Target: YozE family protein, from *Streptomyces*: MSEWLAAFAGESSAIGDLARDAAADPGWPQGPHELGVFREHVEDQGAVEAALEGLEQAWEQYEVWS
Starting design, an antibody with VH and VL each numbered sequentially: VH: DVKLVESGGGLVKLGGSLKLSCAASGFTVSSYIMSWVRQTPEKRLELVAVIMADSSATYYPDTVKGRFTISRDNAQNTLYLQMSSLKSEDTALYYCARKQRKNGKLETYWGQGTTLTVSS VL: DVVMTQTPLSLPVSLGDQASISCRSSQSLVHDDGYTNVHWYLQKPGQSPKLLIYKVSNRASGVPDRFSGSGSGTDFTLKISRVEAEDLGVYFCSQIHGLDMTFGGGTKLEIK

The predicted pose of the binder on its target:
Amino acid sequence: MSEWLAAFAGESSAIGDLARDAAADPGWPQGPHELGVFREHVEDQGAVEAALEGLEQAWEQYEVWS
Amino acid sequence: DVKLVESGGGLVKLGGSLKLSCAASGFTVSSYIMSWVRQTPEKRLELVAVIMADSSATYYPDTVKGRFTISRDNAQNTLYLQMSSLKSEDTALYYCARKQRKNGKLETYWGQGTTLTVSS
Amino acid sequence: DVVMTQTPLSLPVSLGDQASISCRSSQSLVHDDGYTNVHWYLQKPGQSPKLLIYKVSNRASGVPDRFSGSGSGTDFTLKISRVEAEDLGVYFCSQIHGLDMTFGGGTKLEIK
């Protein structure tokens, strides 16, 4: 599971739900390390707009933090 | 221009409580990851707390977890650190800090710090 | 917790010397995002720390090219090719894992 998303796995929120789902997902992308790769994967699994927005914000915040 | 000003430090007895403030100007605190970092009298730097922007995730190292709470007030554009059950090892200069990416490069902003002294 | 060990604790130099500061982590710092999140800060006397190098080798905005960073795995190095008076102060390495950040103990660069 991607560390940029794992940082949110403790949250009781849509992005927290997504982080926990990603941890349990055997098909989670292993690369390349690009936002579009992860966003397309989550879209293909039927994610709603709010979850996609949360994913993008998690990516951006973690890239600046780390 | 980005400016961070910490305040609220002082002398507090062992086991006491204190709330630190960090007034921000030049940016909106809710739009950035914010953190508190302290510098001990021995000059060691230690992360104290992190708050994520819009997701409201927080992180605390074990040394302060359960005793300290990071928060923000978006209307006042101010970051807070609520501290309780203070110990002598909490004596330090407390900085608030922010990272941002500007023109493809990473930058950090730190205030000048506010001093907490915990006495027995 | 990841422990960052800096050496030396004090580095006396003459102006114009090359300086080299080492930082070692207690575990490998290669993460799944393809980056190594090791950073260097300089704290000049009476000032707050400022970012100098991020992600091992990238200079922060305004940092002169006499500063360079290198390393991988557990061993990381900051070099200053020709020390100037404005470079004096305490250097800290740091690492980030998840939301946690830990710092080395610092290296004081001072005039011999």
């Amino acid at each position: 599971m991607s560390e940029w998303l794992a940082a949110f796995a403790g949250e009781s929120s849509a992005i927290g739900d997504l982080a926990r789902d990603a941890a349990a997902d055997p098909g989670w992308p292993q690369g390349p390390h690009e936002l579009g790769v992860f966003r397309e994967h989550v879209e293909d699994q039927g994610a709603v707009e709010a979850a996609l927005e949360g994913l993008e914000q998690a990516w951006e915040q973690y890239e600046v933090w780390s | 221009d980005v400016k961070l000003v910490e305040s609220g430090g002082g002398l507090v007895k062992l086991g006491g409580s204190l709330k630190l403030s960090c007034a921000a100007s030049g940016f909106t605190v809710s739009s950035y990851i914010m953190s508190w970092v302290r510098q001990t009298p021995e000059k060691r730097l230690e992360l104290v707390a992190v708050i994520m922007a819009d997701s409201s995730a927080t992180y605390y190292p074990d040394t302060v977890k359960g005793r300290f709470t990071i928060s923000r007030d978006n209307a006042q554009n101010t970051l807070y650190l609520q501290m309780s059950s203070l110990k002598s090892e909490d004596t330090a200069l407390y900085y608030c800090a922010r990272k941002q990416r500007k023109n493809g490069k990473l930058e950090t902003y730190w205030g000048q710090g506010t001093t907490l002294t915990v006495s027995s | 917790d990841v422990v960052m060990t800096q050496t030396p604790l004090s580095l006396p130099v003459s102006l114009g010397d090359q300086a080299s500061i080492s930082c070692r982590s207690s575990q490998s710092l290669v993460h799944d995002d393809g980056y190594t999140n090791v950073h260097w800060y300089l704290q000049k006397p009476g000032q707050s720390p400022k970012l100098l190098i991020y992600k091992v080798s990238n200079r922060a905005s305004g940092v002169p090219d006499r500063f360079s960073g290198s390393g991988s795995g557990t061993d990381f190095t900051l070099k200053i090719s020709r020390v100037e008076a404005e470079d004096l102060g305490v250097y800290f390495c740091s690492q980030i894992h998840g939301l946690d950040m830990t710092f080395g103990g610092g290296t004081k660069l001072e005039i011999k």

Every structure and every binding outcome below was computed; nothing was measured.

## Variant 1

In the VH Arg101→Ser / VL Ile96→Phe / VL Met101→Phe variant, the binder's hold on the target was predicted to be much weaker. The template, meaning the best design so far, was kept. In it, VL Ile96 in CDR-L3 packed against target Trp65 and Ser66, and VL Met101 in the same loop also lay on Trp65. VH Arg101, in CDR-H3, made only marginal contact with Glu63 and Val64. None of the replacements could be placed with confidence. The larger, rigid phenylalanines may have fitted poorly around Trp65, but the mutations came together and none can be singled out.

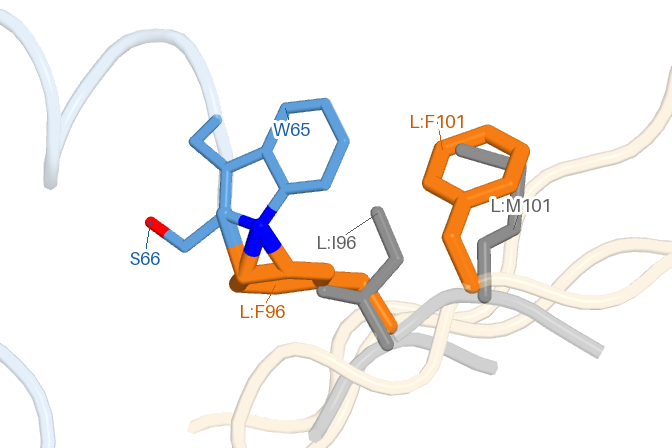
VL Ile96→Phe and VL Met101→Phe near target Trp65 and Ser66, with the old side chains in gray, the new ones in orange and the target's residues in blue. Each close-up shows one of several predicted models, with close polar atoms joined by dashes; the discussion ignores those that don't recur across predictions.

## Variant 2

Carrying VL Gly98→Val, the complex with the target appeared, in prediction, about as stable as the template, which stayed in place. Gly98 sits in CDR-L3, where its backbone hydrogen-bonded to target Trp65. Val98 kept that bond and added packing on Glu3, while VL Asp32 gained contact with His33. These extra contacts brought no predicted gain, perhaps because an acidic residue such as Glu3 offers a nonpolar side chain little.

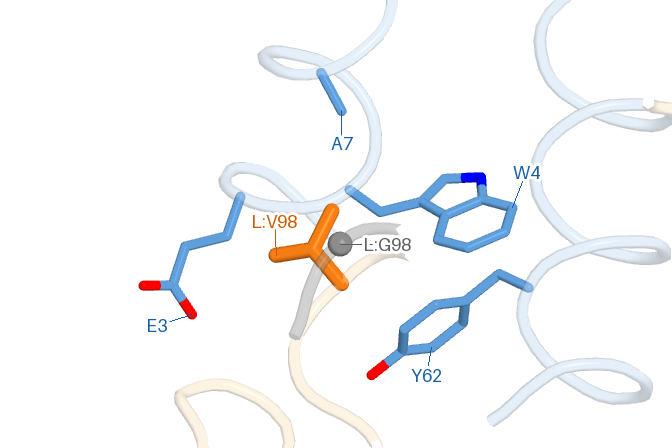
VL Gly98→Val, drawn with target Glu3, Trp4, Ala7 and Tyr62.

## Variant 3

In terms of binding, VL Asp32→Thr / VL Met101→Phe was a predicted step backward from the template, so neither mutation was carried forward. In CDR-L1, the Asp32 side chain had hydrogen-bonded to the backbone of target Glu3 and packed on Ser2. Met101 had rested on Trp65. Neither Thr32 nor Phe101 settled into a reliable modelled position. Threonine is uncharged and shaped differently from aspartate, so it may not have replaced the Glu3 contact, but the pair leaves the share of each mutation open.

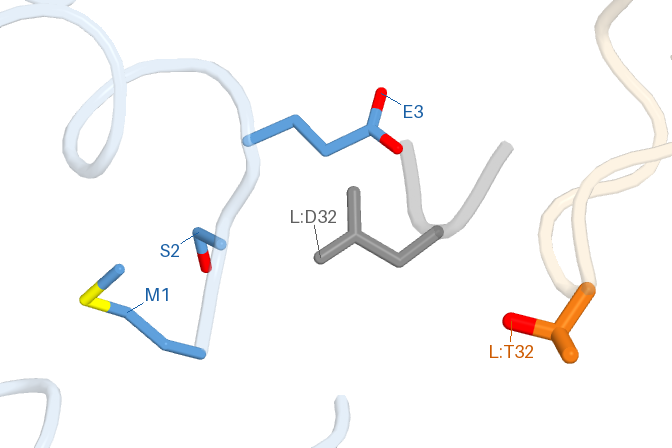
VL Asp32→Thr, with the variant laid onto the earlier design's pose, beside target Met1, Ser2 and Glu3.

## Variant 4

Swapped into the template, the VH Ser55→Ile / VL His31→Asp / VL Asp33→Asn change was predicted to boost binding to the target, and this variant became the new template. VH Ser55, in CDR-H2, had no steady contact; Ile55 packed on target Phe8. In CDR-L1, His31 had bonded to Glu3, whereas Asp31 hydrogen-bonded to Tyr62. Asp33 had packed on His33 with its negative charge close to that of Glu63. Asn33 instead met Trp59 and Tyr62, with a hydrogen bond to Tyr62. Removing the like charge near Glu63 probably helped, though the three mutations were not separated. The gain came despite the loss of VL Gly98's backbone bond to Trp65.

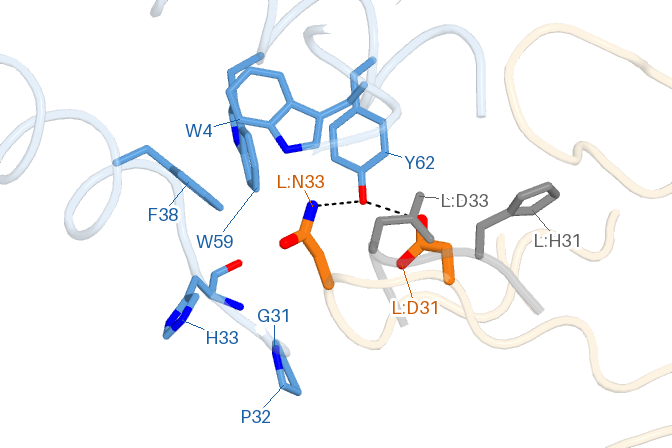
VL Asp33→Asn and VL His31→Asp, with target Trp4, Gly31, Pro32, His33, Phe38, Trp59 and Tyr62.

## Variant 5

In the VL Gly98→Val variant, the binder's hold on the target was predicted to be stronger, and Val98 entered the template. This was the mutation of Variant 2 on a changed background. Here Gly98 had only grazed target Glu3 and Trp65, while Val98 packed on Glu3 and Trp4. VH Met52 also reached Trp4, and VL Asp32 gained hydrogen bonds to the backbone of Met1 and Ser2. A likely reason for the different result is that valine now had the large nonpolar surface of Trp4 to cover, a contact absent in Variant 2.

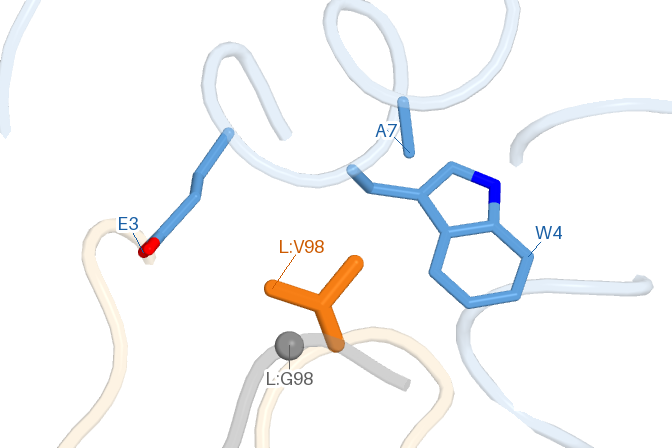
VL Gly98→Val, drawn with target Glu3, Trp4 and Ala7.

## Variant 6

Carrying VH Ile33→Asn / VH Ser56→Gly / VH Arg101→His, the complex with the target appeared far less stable than the template in prediction, and the template was retained. Ile33, in CDR-H1, had packed on target Gln61, Val64 and Trp65. Arg101 had by now formed salt bridges with Glu60 and Glu63, while Ser56 in CDR-H2 made only slight contact with Glu11. No replacement held a dependable modelled position. Polar asparagine is a poor match for the nonpolar surface of Val64 and Trp65, which may be part of the loss; the changes at 56 and 101 cannot be excluded.

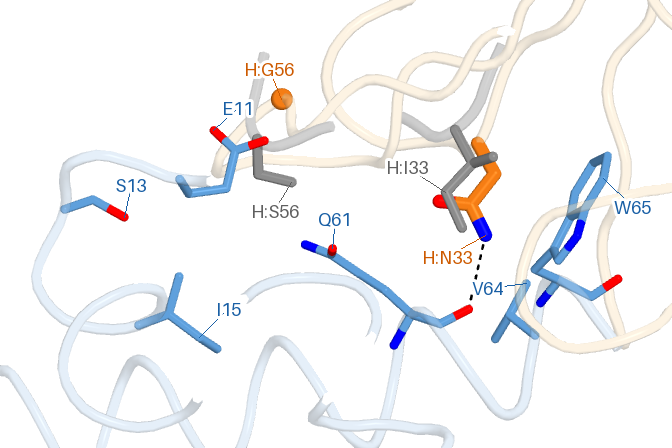
VH Ile33→Asn and VH Ser56→Gly, with target Glu11, Ser13, Ile15, Gln61, Val64 and Trp65.

## Variant 7

In terms of binding, VH Ser56→Gly / VH Arg101→Glu / VL Ile96→Val was a predicted step backward from the template, which did not change. Gly56 touched target Glu11 as lightly as Ser56 had. Glu101 lost the salt bridges to Glu60 and Glu63, keeping only faint contact with Val64. Val96 still packed on Ser66 but no longer on Trp65. Elsewhere, VL Asp31 lost its contacts with Tyr62. Placing a negative charge where arginine had faced acidic residues is a plausible cause, but not an isolated one.

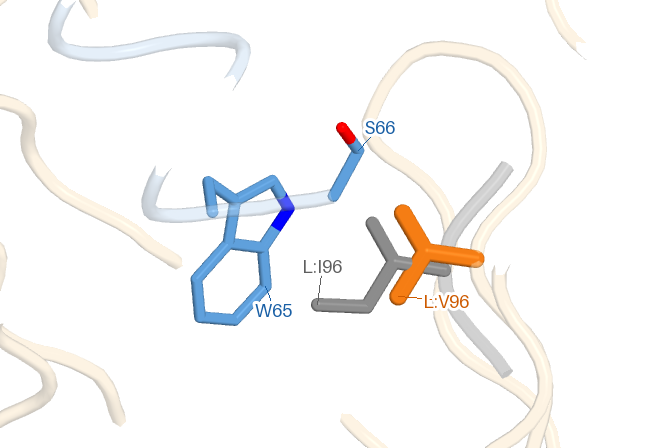
VL Ile96→Val, drawn with target Trp65 and Ser66.

## Variant 8

Swapped into the template, the VH Lys99→Phe change was predicted to impair binding to the target severely, and Lys99 was kept. This CDR-H3 lysine had packed on target Val64 and Trp65 while its side chain hydrogen-bonded to their backbone. Phe99 had no trustworthy placement. Phenylalanine can stack but cannot form those side-chain hydrogen bonds, which probably accounts for much of the drop.

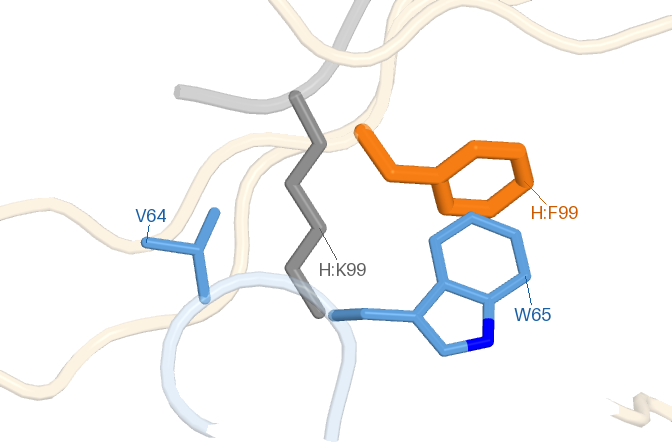
VH Lys99→Phe, drawn with target Val64 and Trp65.

## Variant 9

In the VH Lys99→Arg variant, the binder's hold on the target was predicted to be essentially unchanged, and the template kept its lysine. Arg99 reproduced the packing on target Val64 and Trp65 and the hydrogen bonds to their backbone. Around it, VH Ser35 lost contact with Trp65, while VL Val98 gained a backbone bond to that residue. Arginine is also long, positively charged and able to hydrogen-bond, which would explain why it served as well.

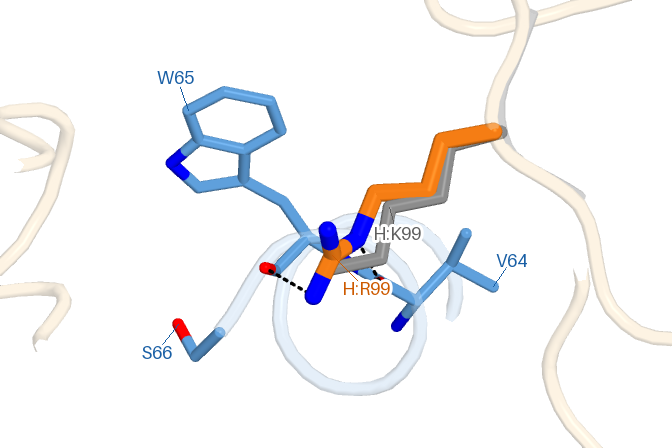
VH Lys99→Arg, drawn with target Val64, Trp65 and Ser66.

## Variant 10

Carrying VH Ala57→Val / VL Asn33→Asp / VL Val98→Gly, the complex with the target appeared less stable than the template in prediction, and none of the three was adopted. In CDR-H2, Val57 packed on target Phe8 and Glu11, just as Ala57 had. Asp33 lost a hydrogen bond to the backbone of His33 but gained one to Tyr62. Gly98 gave up the packing on Glu3 and Trp4. Losing valine's nonpolar cover over Trp4 fits the decline, though the combination does not prove it.

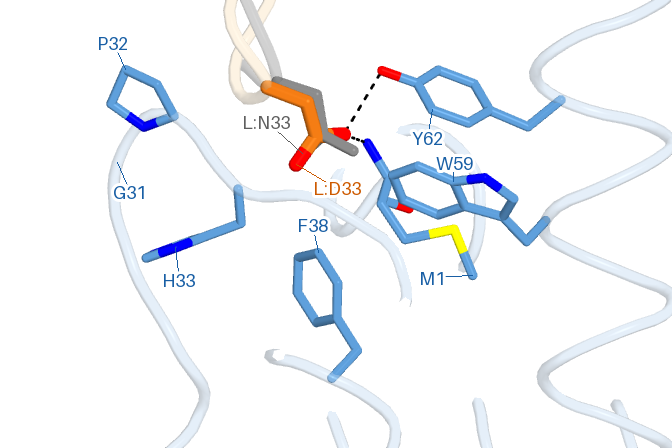
VL Asn33→Asp, with target Met1, Gly31, Pro32, His33, Phe38, Trp59 and Tyr62.

## Variant 11

In terms of binding, VL Leu99→Pro was a large predicted step backward from the template, and Leu99 stayed. In CDR-L3, Leu99 had packed on target Trp4 and Phe8, with a backbone hydrogen bond to Trp65. Pro99 kept the bond but lost the packing. VH Arg101 also lost its salt bridge with Glu60. The likeliest reason is that proline's smaller, ring-closed side chain could not fill leucine's place against the aromatic residues.

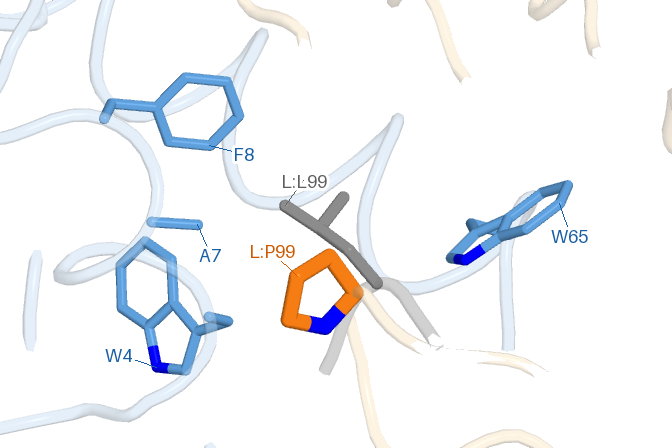
VL Leu99→Pro, drawn with target Trp4, Ala7, Phe8 and Trp65.

## Variant 12

Swapped into the template, the VH Ala57→Val / VL Tyr35→Arg change was predicted to boost binding to the target, and both mutations were carried forward. Val57 again packed on target Phe8 and Glu11, as alanine had. In CDR-L1, Tyr35 had packed on Tyr62 and Glu63 and hydrogen-bonded to Glu63. Arg35 formed salt bridges with Glu34 and Glu63 and still packed on Tyr62. VL Asn33 lost its contacts with Trp59 and Tyr62. A positive charge between acidic residues is a reasonable explanation, but Val57 may have contributed.

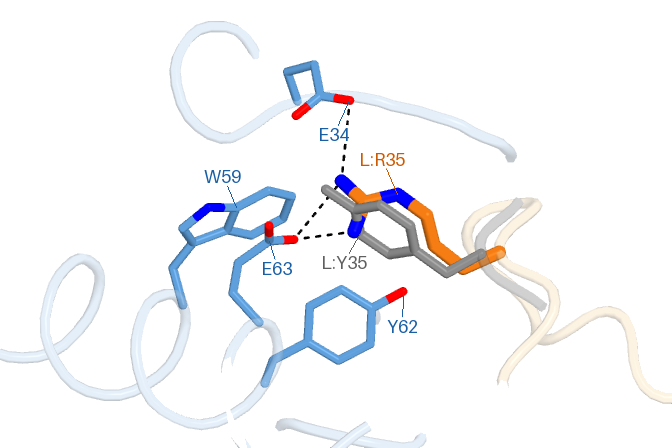
VL Tyr35→Arg, drawn with target Glu34, Trp59, Tyr62 and Glu63.

## Variant 13

In the VL Val98→Gly variant, the binder's hold on the target was predicted to be much weaker, so Val98 remained. Val98 had packed on target Glu3 and Trp4, with a backbone bond to Trp65; Gly98 only brushed Glu3, Tyr62 and Trp65. VH Met52 also lost Trp4, and VL Asp32 its hydrogen bond to the Met1 backbone. With this mutation alone, the loss can be assigned to position 98, probably because glycine has no side chain to cover Trp4.

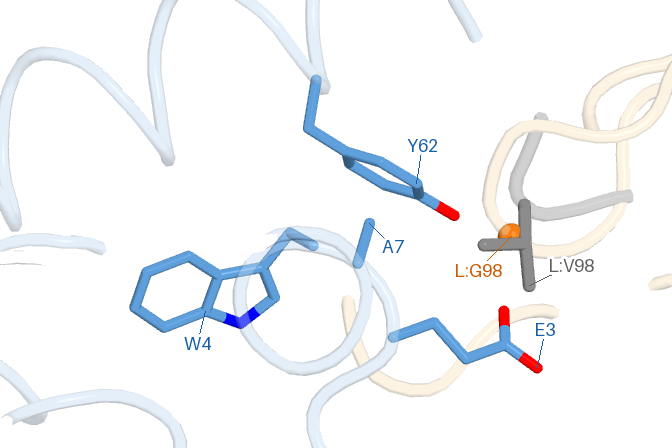
VL Val98→Gly, drawn with target Glu3, Trp4, Ala7 and Tyr62.

## Variant 14

Carrying VL Asp32→Glu, the complex with the target appeared less stable than the template in prediction, and aspartate was retained. The Asp32 side chain had hydrogen-bonded to the backbone of target Met1, Ser2 and Glu3. Glu32 kept the bond to Glu3 and gained one to Trp4, but lost those to Met1 and Ser2. Both acids sat close to the like charge of Glu3, so charge does not distinguish them; the extra length of glutamate may.

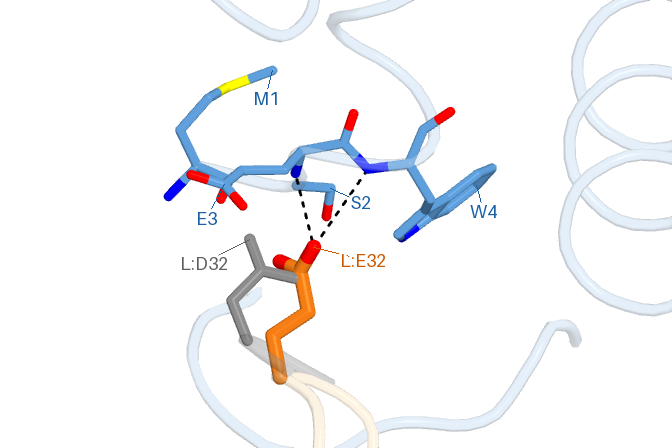
VL Asp32→Glu, drawn with target Met1, Ser2, Glu3 and Trp4.

## Variant 15

In terms of binding, VL Ile96→Val / VL Val98→Gly was a large predicted step backward from the template, which again stood. Val96 kept its contact with target Ser66 but lost Trp65, and Gly98 lost its packing on Glu3 and Trp4 along with the backbone bond to Trp65. Variant 13 had shown a similarly large loss from Val98→Gly alone, so the missing valine side chain probably explains much of this one. Any added cost of Val96 is unclear.

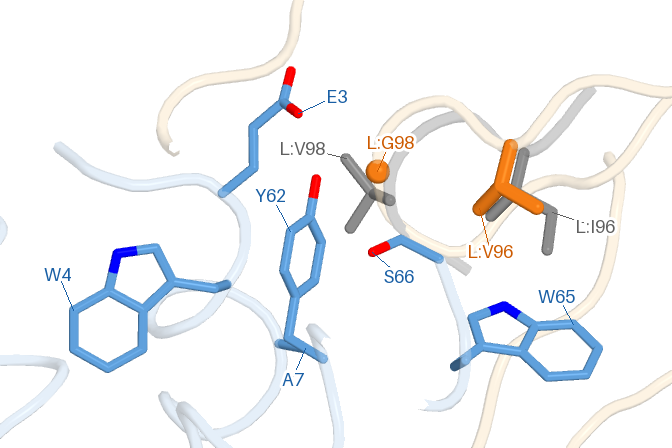
VL Val98→Gly and VL Ile96→Val, with target Glu3, Trp4, Ala7, Tyr62, Trp65 and Ser66.

## Final design

The best design overall was Variant 12, predicted to bind far better than the starting design. It carries VH Ser55→Ile and Ala57→Val, and VL His31→Asp, Asp33→Asn, Tyr35→Arg and Gly98→Val.

Final design, VH and VL: VH: DVKLVESGGGLVKLGGSLKLSCAASGFTVSSYIMSWVRQTPEKRLELVAVIMADISVTYYPDTVKGRFTISRDNAQNTLYLQMSSLKSEDTALYYCARKQRKNGKLETYWGQGTTLTVSS VL: DVVMTQTPLSLPVSLGDQASISCRSSQSLVDDNGRTNVHWYLQKPGQSPKLLIYKVSNRASGVPDRFSGSGSGTDFTLKISRVEAEDLGVYFCSQIHVLDMTFGGGTKLEIK

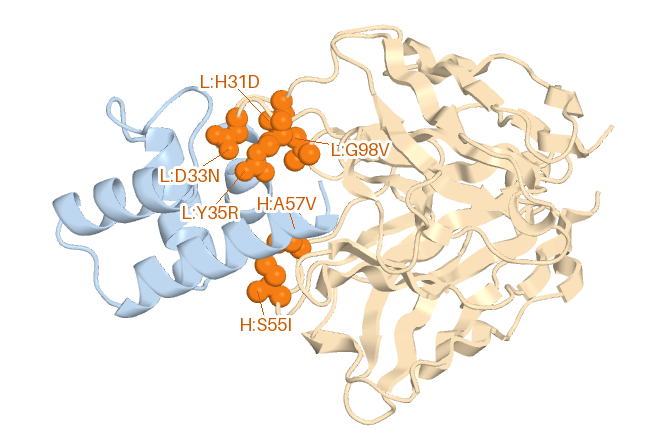
The whole final complex, with the target in pale blue, the binder in pale orange and the side chains that differ from the start as orange spheres.

## What this target wants from a binder

The predictions favor nonpolar side chains over the target's Trp4, Phe8, Val64 and Trp65. At VL 98, valine is the choice once it can reach Trp4, and glycine is best avoided there. At VL 99, leucine is favored and proline disfavored. VH Ile33, VL Ile96 and VL Met101 also cover this surface; replacing them coincided with losses, but always alongside other mutations. Isoleucine at VH 55 and valine at VH 57 suit the area around Phe8, though neither was tested alone.

VH 99 needs a long, positively charged side chain that can bond to the backbone of Val64 and Trp65: lysine and arginine looked equivalent, and phenylalanine failed badly in prediction. Positive charge also appears to suit VH 101 and VL 35, which face the target's glutamates, although no variant isolated either position.

VL 32 favors aspartate, which reaches the backbone at the start of the target; glutamate was predicted to be worse. At VL 33, asparagine seems safer than aspartate, with that doubt again left by combined mutations. The main things to avoid are lost cover over Trp4, negative charge facing the glutamates, and side chains at VH 99 that cannot hydrogen-bond.